Nanobody substitutions at the surface of the growth inhibitor PemK

The surface of PemK covered by this nanobody consists of an exposed loop, bearing proline, leucine and glutamine side chains, and a neighbouring patch of beta strands. The target protein comes from Pseudomonadota, and the sequence used may represent one domain of it. All structures and binding effects described here are a model's predictions, presumably reasonable but not measured.

Target sequence: MTVRGDLVTVSLQGDYGKPRPALIIQSNLLAELESVIVCPITSELRNALFRITIEPDLSNGLQALSQVMADKIATIPRAKIGKTFGRIDDERMRAVERALVLVTGIA

Starting nanobody sequence: QVQLQESGGGLVQPGGSLRLSCAASGSTISTNSVGWYRQAPGKQREPVAISFIGGITNYAEPVKGRFTISRDNAQNKVYLQMNSLKPEDTAVYYCWLRDVEDYSESWGQGTQVTVSS

Folding the sequences together gives this model.
Amino acid sequence: MTVRGDLVTVSLQGDYGKPRPALIIQSNLLAELESVIVCPITSELRNALFRITIEPDLSNGLQALSQVMADKIATIPRAKIGKTFGRIDDERMRAVERALVLVTGIA
Amino acid sequence: QVQLQESGGGLVQPGGSLRLSCAASGSTISTNSVGWYRQAPGKQREPVAISFIGGITNYAEPVKGRFTISRDNAQNKVYLQMNSLKPEDTAVYYCWLRDVEDYSESWGQGTQVTVSS
């Protein structure tokens, strides 16, 4: 069962199924849907408003200094989610949420 | 296919030091997260120190300031320097590696560390 704030591996189509880290941002009220809304995570760092930097730690389970890409929101089938390897802390999640408001233009 | 082999455990008095070593084969430590977990009798296995890709390290609260993790990429080895050992540090210590590509985990067989008068 995946929960908002979980860090998971996802399999991307056309990339030979290599697992990539992603952050679950979907509301827990939508847990029964067969699709999941995520933000991809990358270790290819760059300076941008829509990128939230997370240092790896024992709780989040990321493997390297990483960024959540709030501008790359994706909906993926639940079957493409692999393992849950950690959770984002509250401070970083709030930063992601602020970036999502900005990226989606919600007034 | 990944094999991890620990060494350096033993019996030591409180306040003493030990250095654990882990030799890896079948995978390259420089491109993966590596570290140490421990399991005391009757308790769950818990993380102790992890060296992440890119040089970031993280330590469990009870060992901060006393334990230091390090790598030797040329020899494909991971070390845990344990100083100021306490009886609470008594456990089986396991070397751990998480593959960067698929997040699979590999474990060593464990080495016993006993801190006792």

Residues are numbered sequentially along each chain, without an antibody numbering scheme. At the start, the nanobody's CDR2 and framework residue P47 lie along the target loop that runs from P56 to L65. CDR1, CDR2 and CDR3 all reach target Q63 in that loop, and CDR3 extends to target T9, K83 and F85. Every substitution is in the nanobody, and each candidate is compared with the working design, the best one so far.

Candidate 1 is I56T in CDR2, where the isoleucine packs against target P56 and L65. The substitution is predicted to be deleterious and is set aside. Threonine still reaches P56 but loses L65, so in this setting the smaller, more polar side chain probably gives up useful hydrophobic contact.

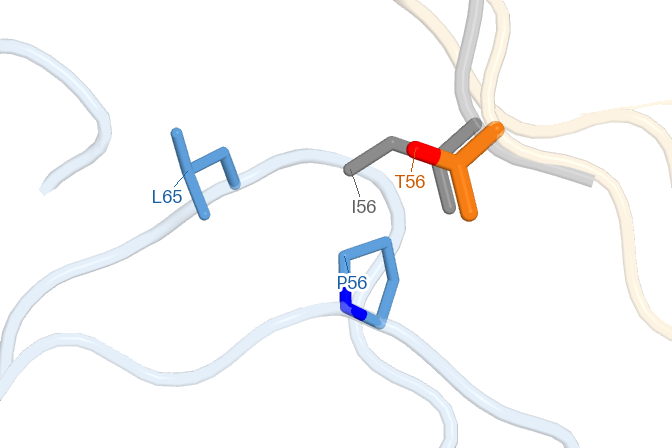
I56T beside target P56 and L65, with the old side chain in gray, the new one in orange and target residues in blue, as in all the close-ups. Dashes in these pictures mark polar contacts in a single prediction; a bond that most other predictions lack is treated as absent in the text.

Candidate 2 makes E101L in CDR3, replacing a glutamate that only grazes target K18 and P19. The result is a predicted loss, and the working design is unchanged. The model cannot place this nanobody on the target with confidence, so there are no new contacts to interpret. A mostly exposed position may be a poor home for a hydrophobic side chain.

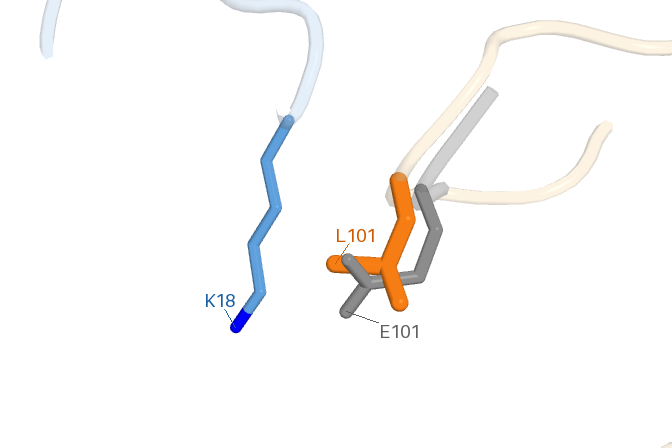
E101L, shown with target K18.

Candidate 3, E101R, reverses the charge of that same glutamate near target K18 and P19. It is predicted to be neutral and is not adopted. The arginine just brushes P19, while nanobody F52 loses its contact with target L62. Since either charge serves about equally, the glutamate is unlikely to supply an important attraction to K18.

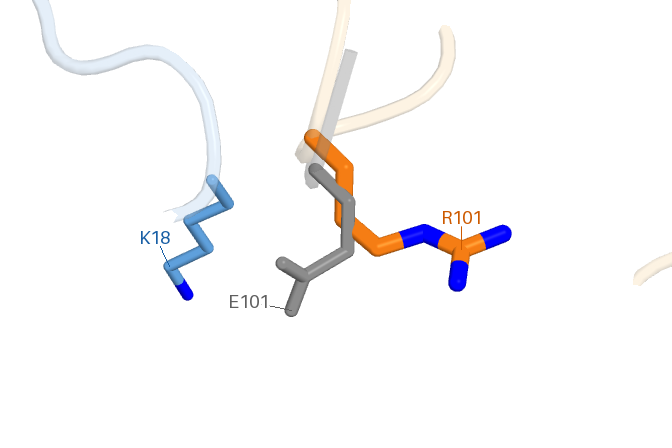
E101R near target K18.

Candidate 4 combines I53V+Y103S. In CDR2, I53 packs on target Q63 and A64 and shares a backbone-to-backbone hydrogen bond with Q63. In CDR3, Y103 rests against target T9, Q63 and F85, and its backbone bonds to K83. The pair is predicted to be severely damaging and is dropped. No reliable bound arrangement emerges. Removing the large ring from the strand patch is a plausible cause, but its effect cannot be separated from that of shortening residue 53.

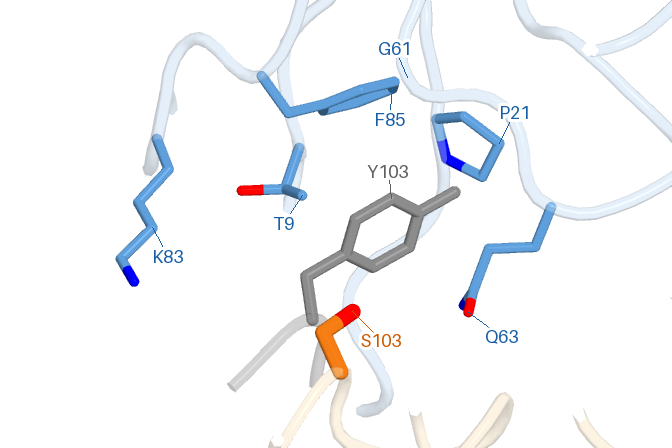
Y103S, with target T9, P21, G61, Q63, K83 and F85.

Candidate 5 is I56F, an aromatic replacement for the isoleucine lying on target P56 and L65. It is predicted to be tolerated, without a gain, so isoleucine stays. The ring preserves those contacts and also reaches target E55. There seems to be room for a larger side chain, but nonpolar contact with a charged glutamate may be worth little.

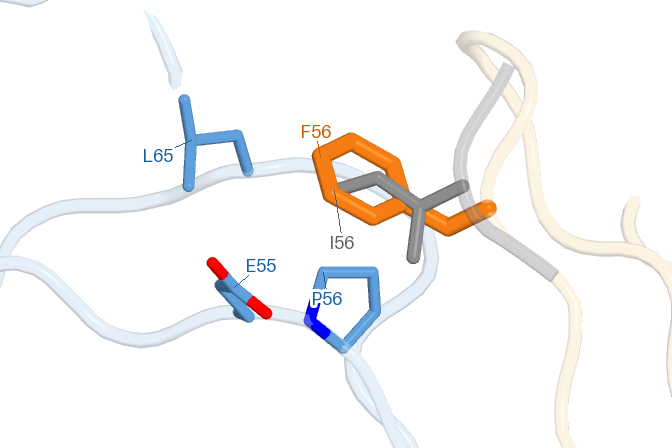
I56F alongside target E55, P56 and L65.

Candidate 6, I53L, moves the branch point of the side chain that packs on target Q63 and A64. Predicted binding is about the same, and the substitution is not kept. Leucine loses that packing but retains the backbone hydrogen bond to Q63, which suggests that the isoleucine's side-chain contacts contribute little.

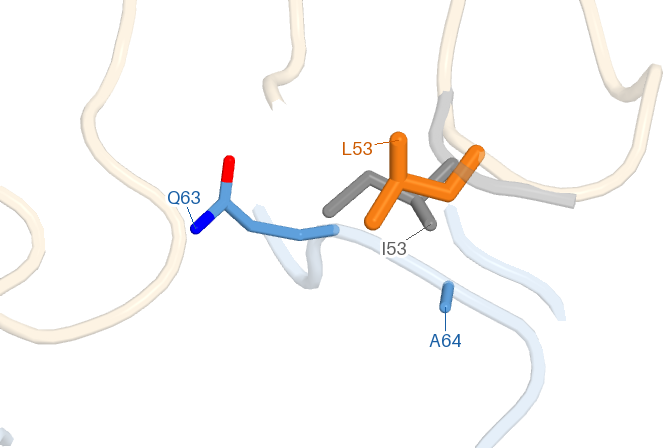
I53L next to target Q63 and A64.

Candidate 7 is S33A in CDR1, where the serine hydrogen bonds to target Q63. This is predicted to be neutral, and serine is retained. Alanine packs against Q63 and bonds to it through the backbone, while nanobody F52 slips off target L62. The hydroxyl appears dispensable when another small residue can stay close to the glutamine.

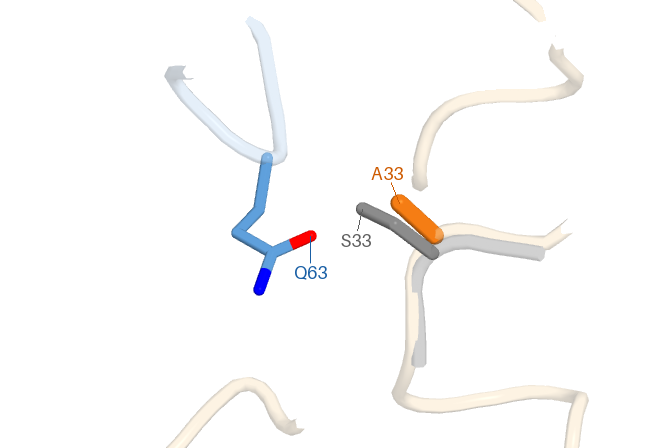
S33A and target Q63.

Candidate 8 pairs I53L+E101F, changing the isoleucine on target Q63 and A64 and the glutamate at the fringe of target K18 and P19. It is expected to be a weaker binder and is set aside. L53 keeps only its backbone bond to Q63, and F101 packs against K18. Because I53L alone is predicted to be neutral, the phenylalanine is the likelier cause, perhaps because much of its ring would remain in water.

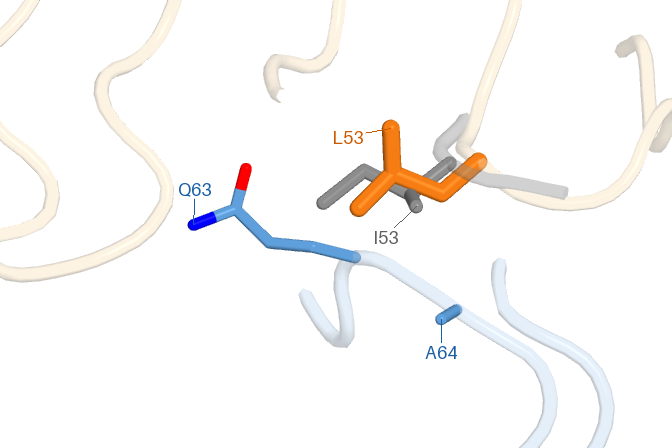
I53L within the paired substitution, with target Q63 and A64.

Candidate 9, E101V, puts a small branched side chain in place of the glutamate that skims target K18 and P19. It is expected to hurt, so glutamate remains. Valine does pack on K18, but to no predicted benefit. Leucine, phenylalanine and valine at this position all accompany predicted losses, whereas arginine does not, pointing to a preference for a charged, well-hydrated side chain.

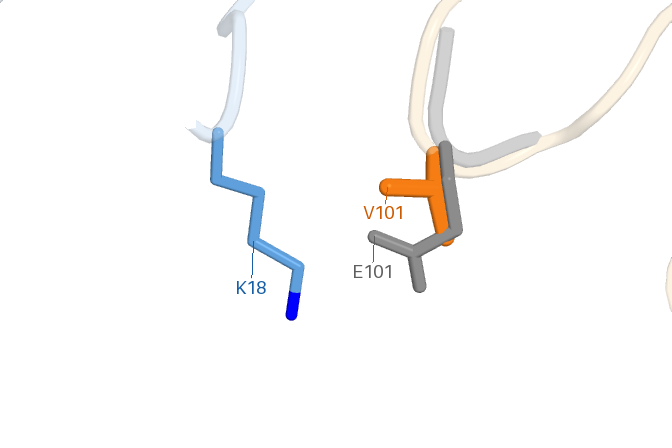
E101V beside target K18.

Candidate 10 is S33F+F52L. The serine hydrogen bonds to target Q63, and the CDR2 phenylalanine spreads over target P56, D57, L62 and Q63. The outcome is a large predicted loss, and neither substitution is kept. The model finds no convincing way to seat the nanobody. A bulky ring at position 33 could crowd Q63, although the leucine may also be responsible.

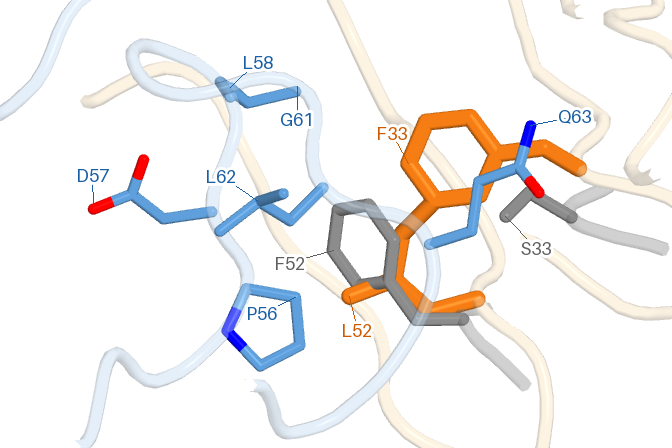
S33F+F52L, with target P56, D57, L58, G61, L62 and Q63.

Candidate 11, F52T, puts a small polar residue in place of the ring covering target P56, D57, L62 and Q63. It is predicted to be beneficial and becomes the working design. Threonine packs on Q63 and hydrogen bonds to its backbone, and nanobody G54 gains a backbone-to-backbone bond with the same residue. Meanwhile, the backbone bonds from nanobody I53 and D99 to Q63 disappear, as does the bond from nanobody N58 to the backbone of target L58. The likely reading is that CDR2 resettles around Q63, where a well-placed hydroxyl is worth more than broad aromatic coverage.

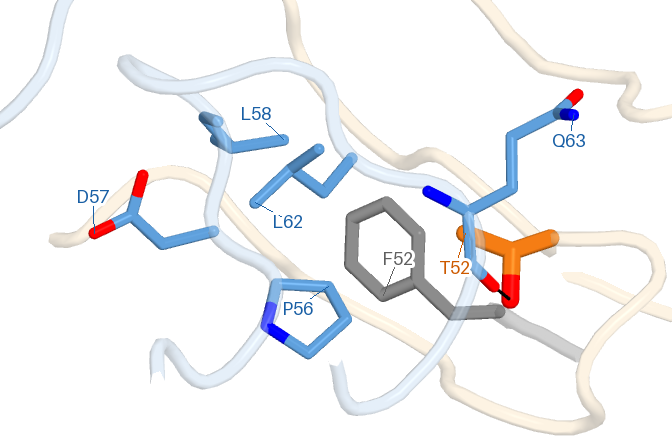
F52T among target P56, D57, L58, L62 and Q63.

Candidate 12 makes S104W in CDR3, where the serine has only glancing contact with target K83. It is predicted to be strongly deleterious and is discarded. The bound position becomes uncertain, so contacts offer no explanation. Tryptophan may be too large for this edge of the interface, or it may disturb the shape of CDR3.

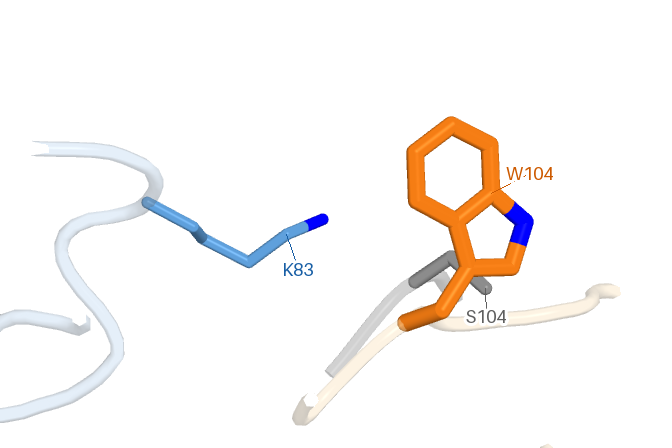
S104W near target K83.

Candidate 13, V100G, removes a CDR3 side chain that hardly reaches target Q63. This gives a predicted gain, and the glycine joins F52T in the working design. The G100 backbone now hydrogen bonds to Q63, and nanobody Y103 recovers its packing against that glutamine. Glycine allows backbone angles that valine resists, which may let CDR3 fit more closely.

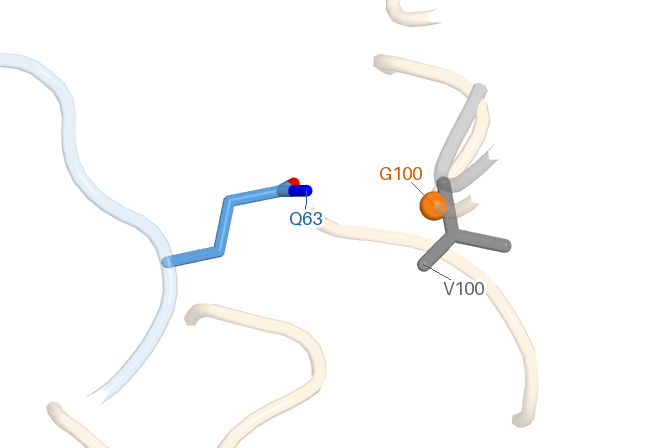
V100G with target Q63.

Candidate 14 is N58W in CDR2. In the working design, this asparagine packs on target D57 and L58 and hydrogen bonds to the backbone of target P56. The substitution is expected to hurt and is not carried forward. Tryptophan touches only L58, and nanobody I50 loses its own contact with that leucine, although nanobody Y103 gains a bond to the backbone of target Q63. The large ring probably disrupts a close fit that suits the compact amide.

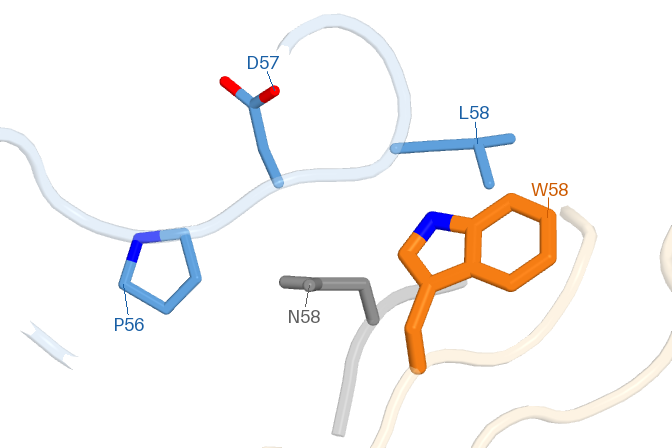
N58W against target P56, D57 and L58.

Candidate 15 combines I56T+E101R. By now the isoleucine packs only on target P56, and the glutamate lightly touches target P19. The pair is predicted to be advantageous, and both substitutions enter the working design. The new residues make the same contacts as the old ones, so contacts do not explain the gain, and neither can be credited alone. On the starting nanobody, I56T is a predicted loss and E101R is neutral. One possible difference is that residue 56 no longer reaches target L65, leaving threonine less to give up.

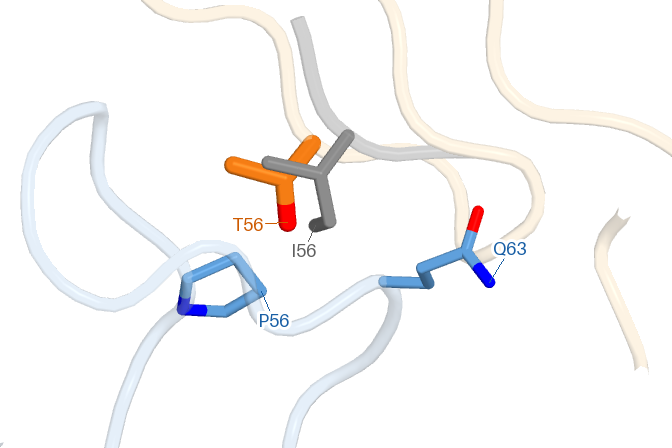
I56T within the paired substitution, with target P56 and Q63.

Candidate 16 is N58Y+D99S. The asparagine packs on target D57 and L58, and the backbone of the CDR3 aspartate is once more hydrogen bonded to target Q63. This candidate is expected to be a much weaker binder and is dropped. Tyrosine packs on target P56, D57 and L58 and bonds to the D57 backbone, but S99 scarcely meets Q63, and nanobody G100 loses its bond there too. Loosening CDR3 from Q63 may outweigh the added contacts. The tyrosine could also be at fault, given the predicted loss with tryptophan at the same position.

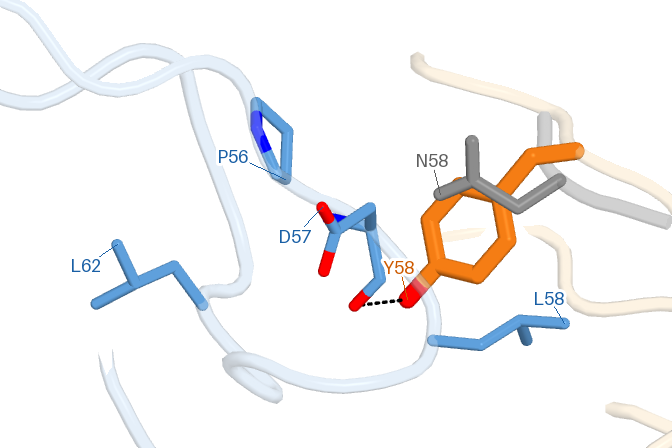
N58Y, shown with target P56, D57, L58 and L62.

Candidate 17, I53R, places a long, charged side chain where isoleucine now simply packs on target Q63. It is expected to help and is taken into the working design. Arginine keeps the packing, and the position regains its backbone-to-backbone bond with Q63. Nanobody S33 adds packing and a backbone bond to Q63, while G100 loses its bond. No salt bridge appears, so the benefit may come from better seating of CDR1 and CDR2, with the charged tip comfortable in water.

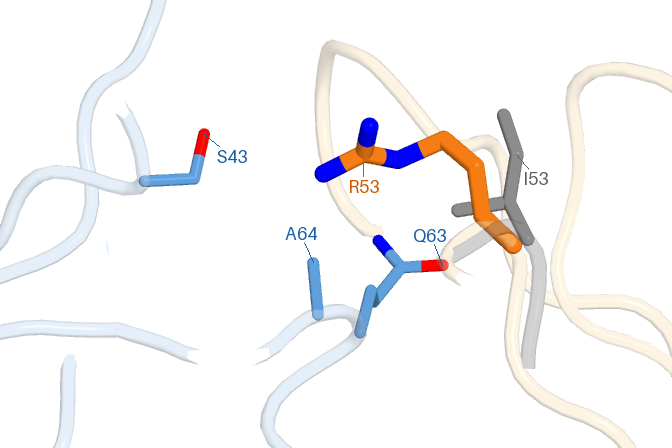
I53R with target S43, Q63 and A64.

Candidate 18 is Y103F, which removes the hydroxyl from the ring lying on target T9, Q63 and F85. It is predicted to be neutral, so tyrosine stays. Phenylalanine makes the same contacts, suggesting that the ring does the work. This also fits the large predicted loss in the pair containing Y103S.

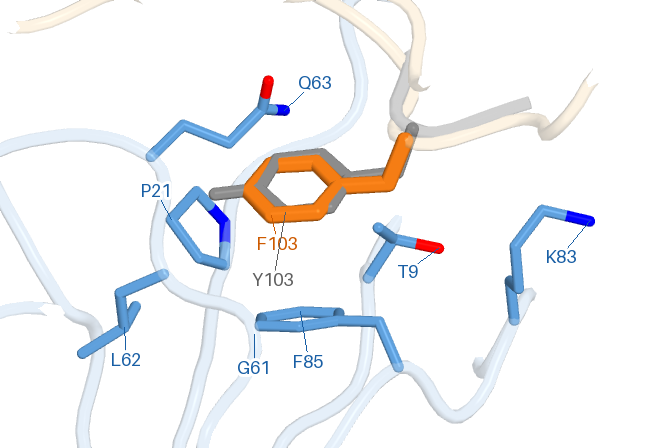
Y103F among target T9, P21, G61, L62, Q63, K83 and F85.

The best design overall is candidate 17, carrying F52T+I53R+I56T+V100G+E101R. It is expected to be a much stronger binder than the starting nanobody, and its interface is modelled with confidence.

Final nanobody sequence: QVQLQESGGGLVQPGGSLRLSCAASGSTISTNSVGWYRQAPGKQREPVAISTRGGTTNYAEPVKGRFTISRDNAQNKVYLQMNSLKPEDTAVYYCWLRDGRDYSESWGQGTQVTVSS

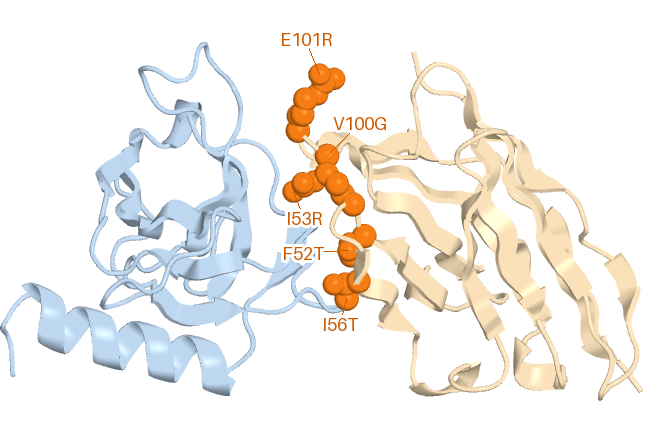
The whole final complex, with the target in pale blue, the nanobody in pale orange and side chains that differ from the start as orange spheres.

Above all, the predictions favor a binder that surrounds target Q63 with hydrogen bonds, many of them made by backbone atoms. In the final design, nanobody S33, T52, R53, G54 and D99 supply these bonds, and R98 and Y103 add packing. The preferred side chains are a small one at 33, threonine at 52, arginine at 53 and a flexible glycine at 100, although that glycine's own bond to Q63 does not persist.

On one side of this centre, nanobody P47, I50 and N58 cover target L58, and T56 rests on target P56. The predictions favor keeping the compact asparagine at 58, while the choice at 56 depends on the rest of the design. On the other side, they favor an aromatic ring at 103, either tyrosine or phenylalanine, over target T9 and F85, with nanobody R98 also on F85 and D102 on target P19. Position 101 does best with a charged residue.

The predictions argue against hydrophobic side chains at 101 and tryptophan at 58 or 104. They also caution against a ring at 33, serine at 99 or serine at 103, though each of these is seen only in a pair. Extra bulk brings no predicted gain at this surface, which appears to reward a close, polar fit around target Q63.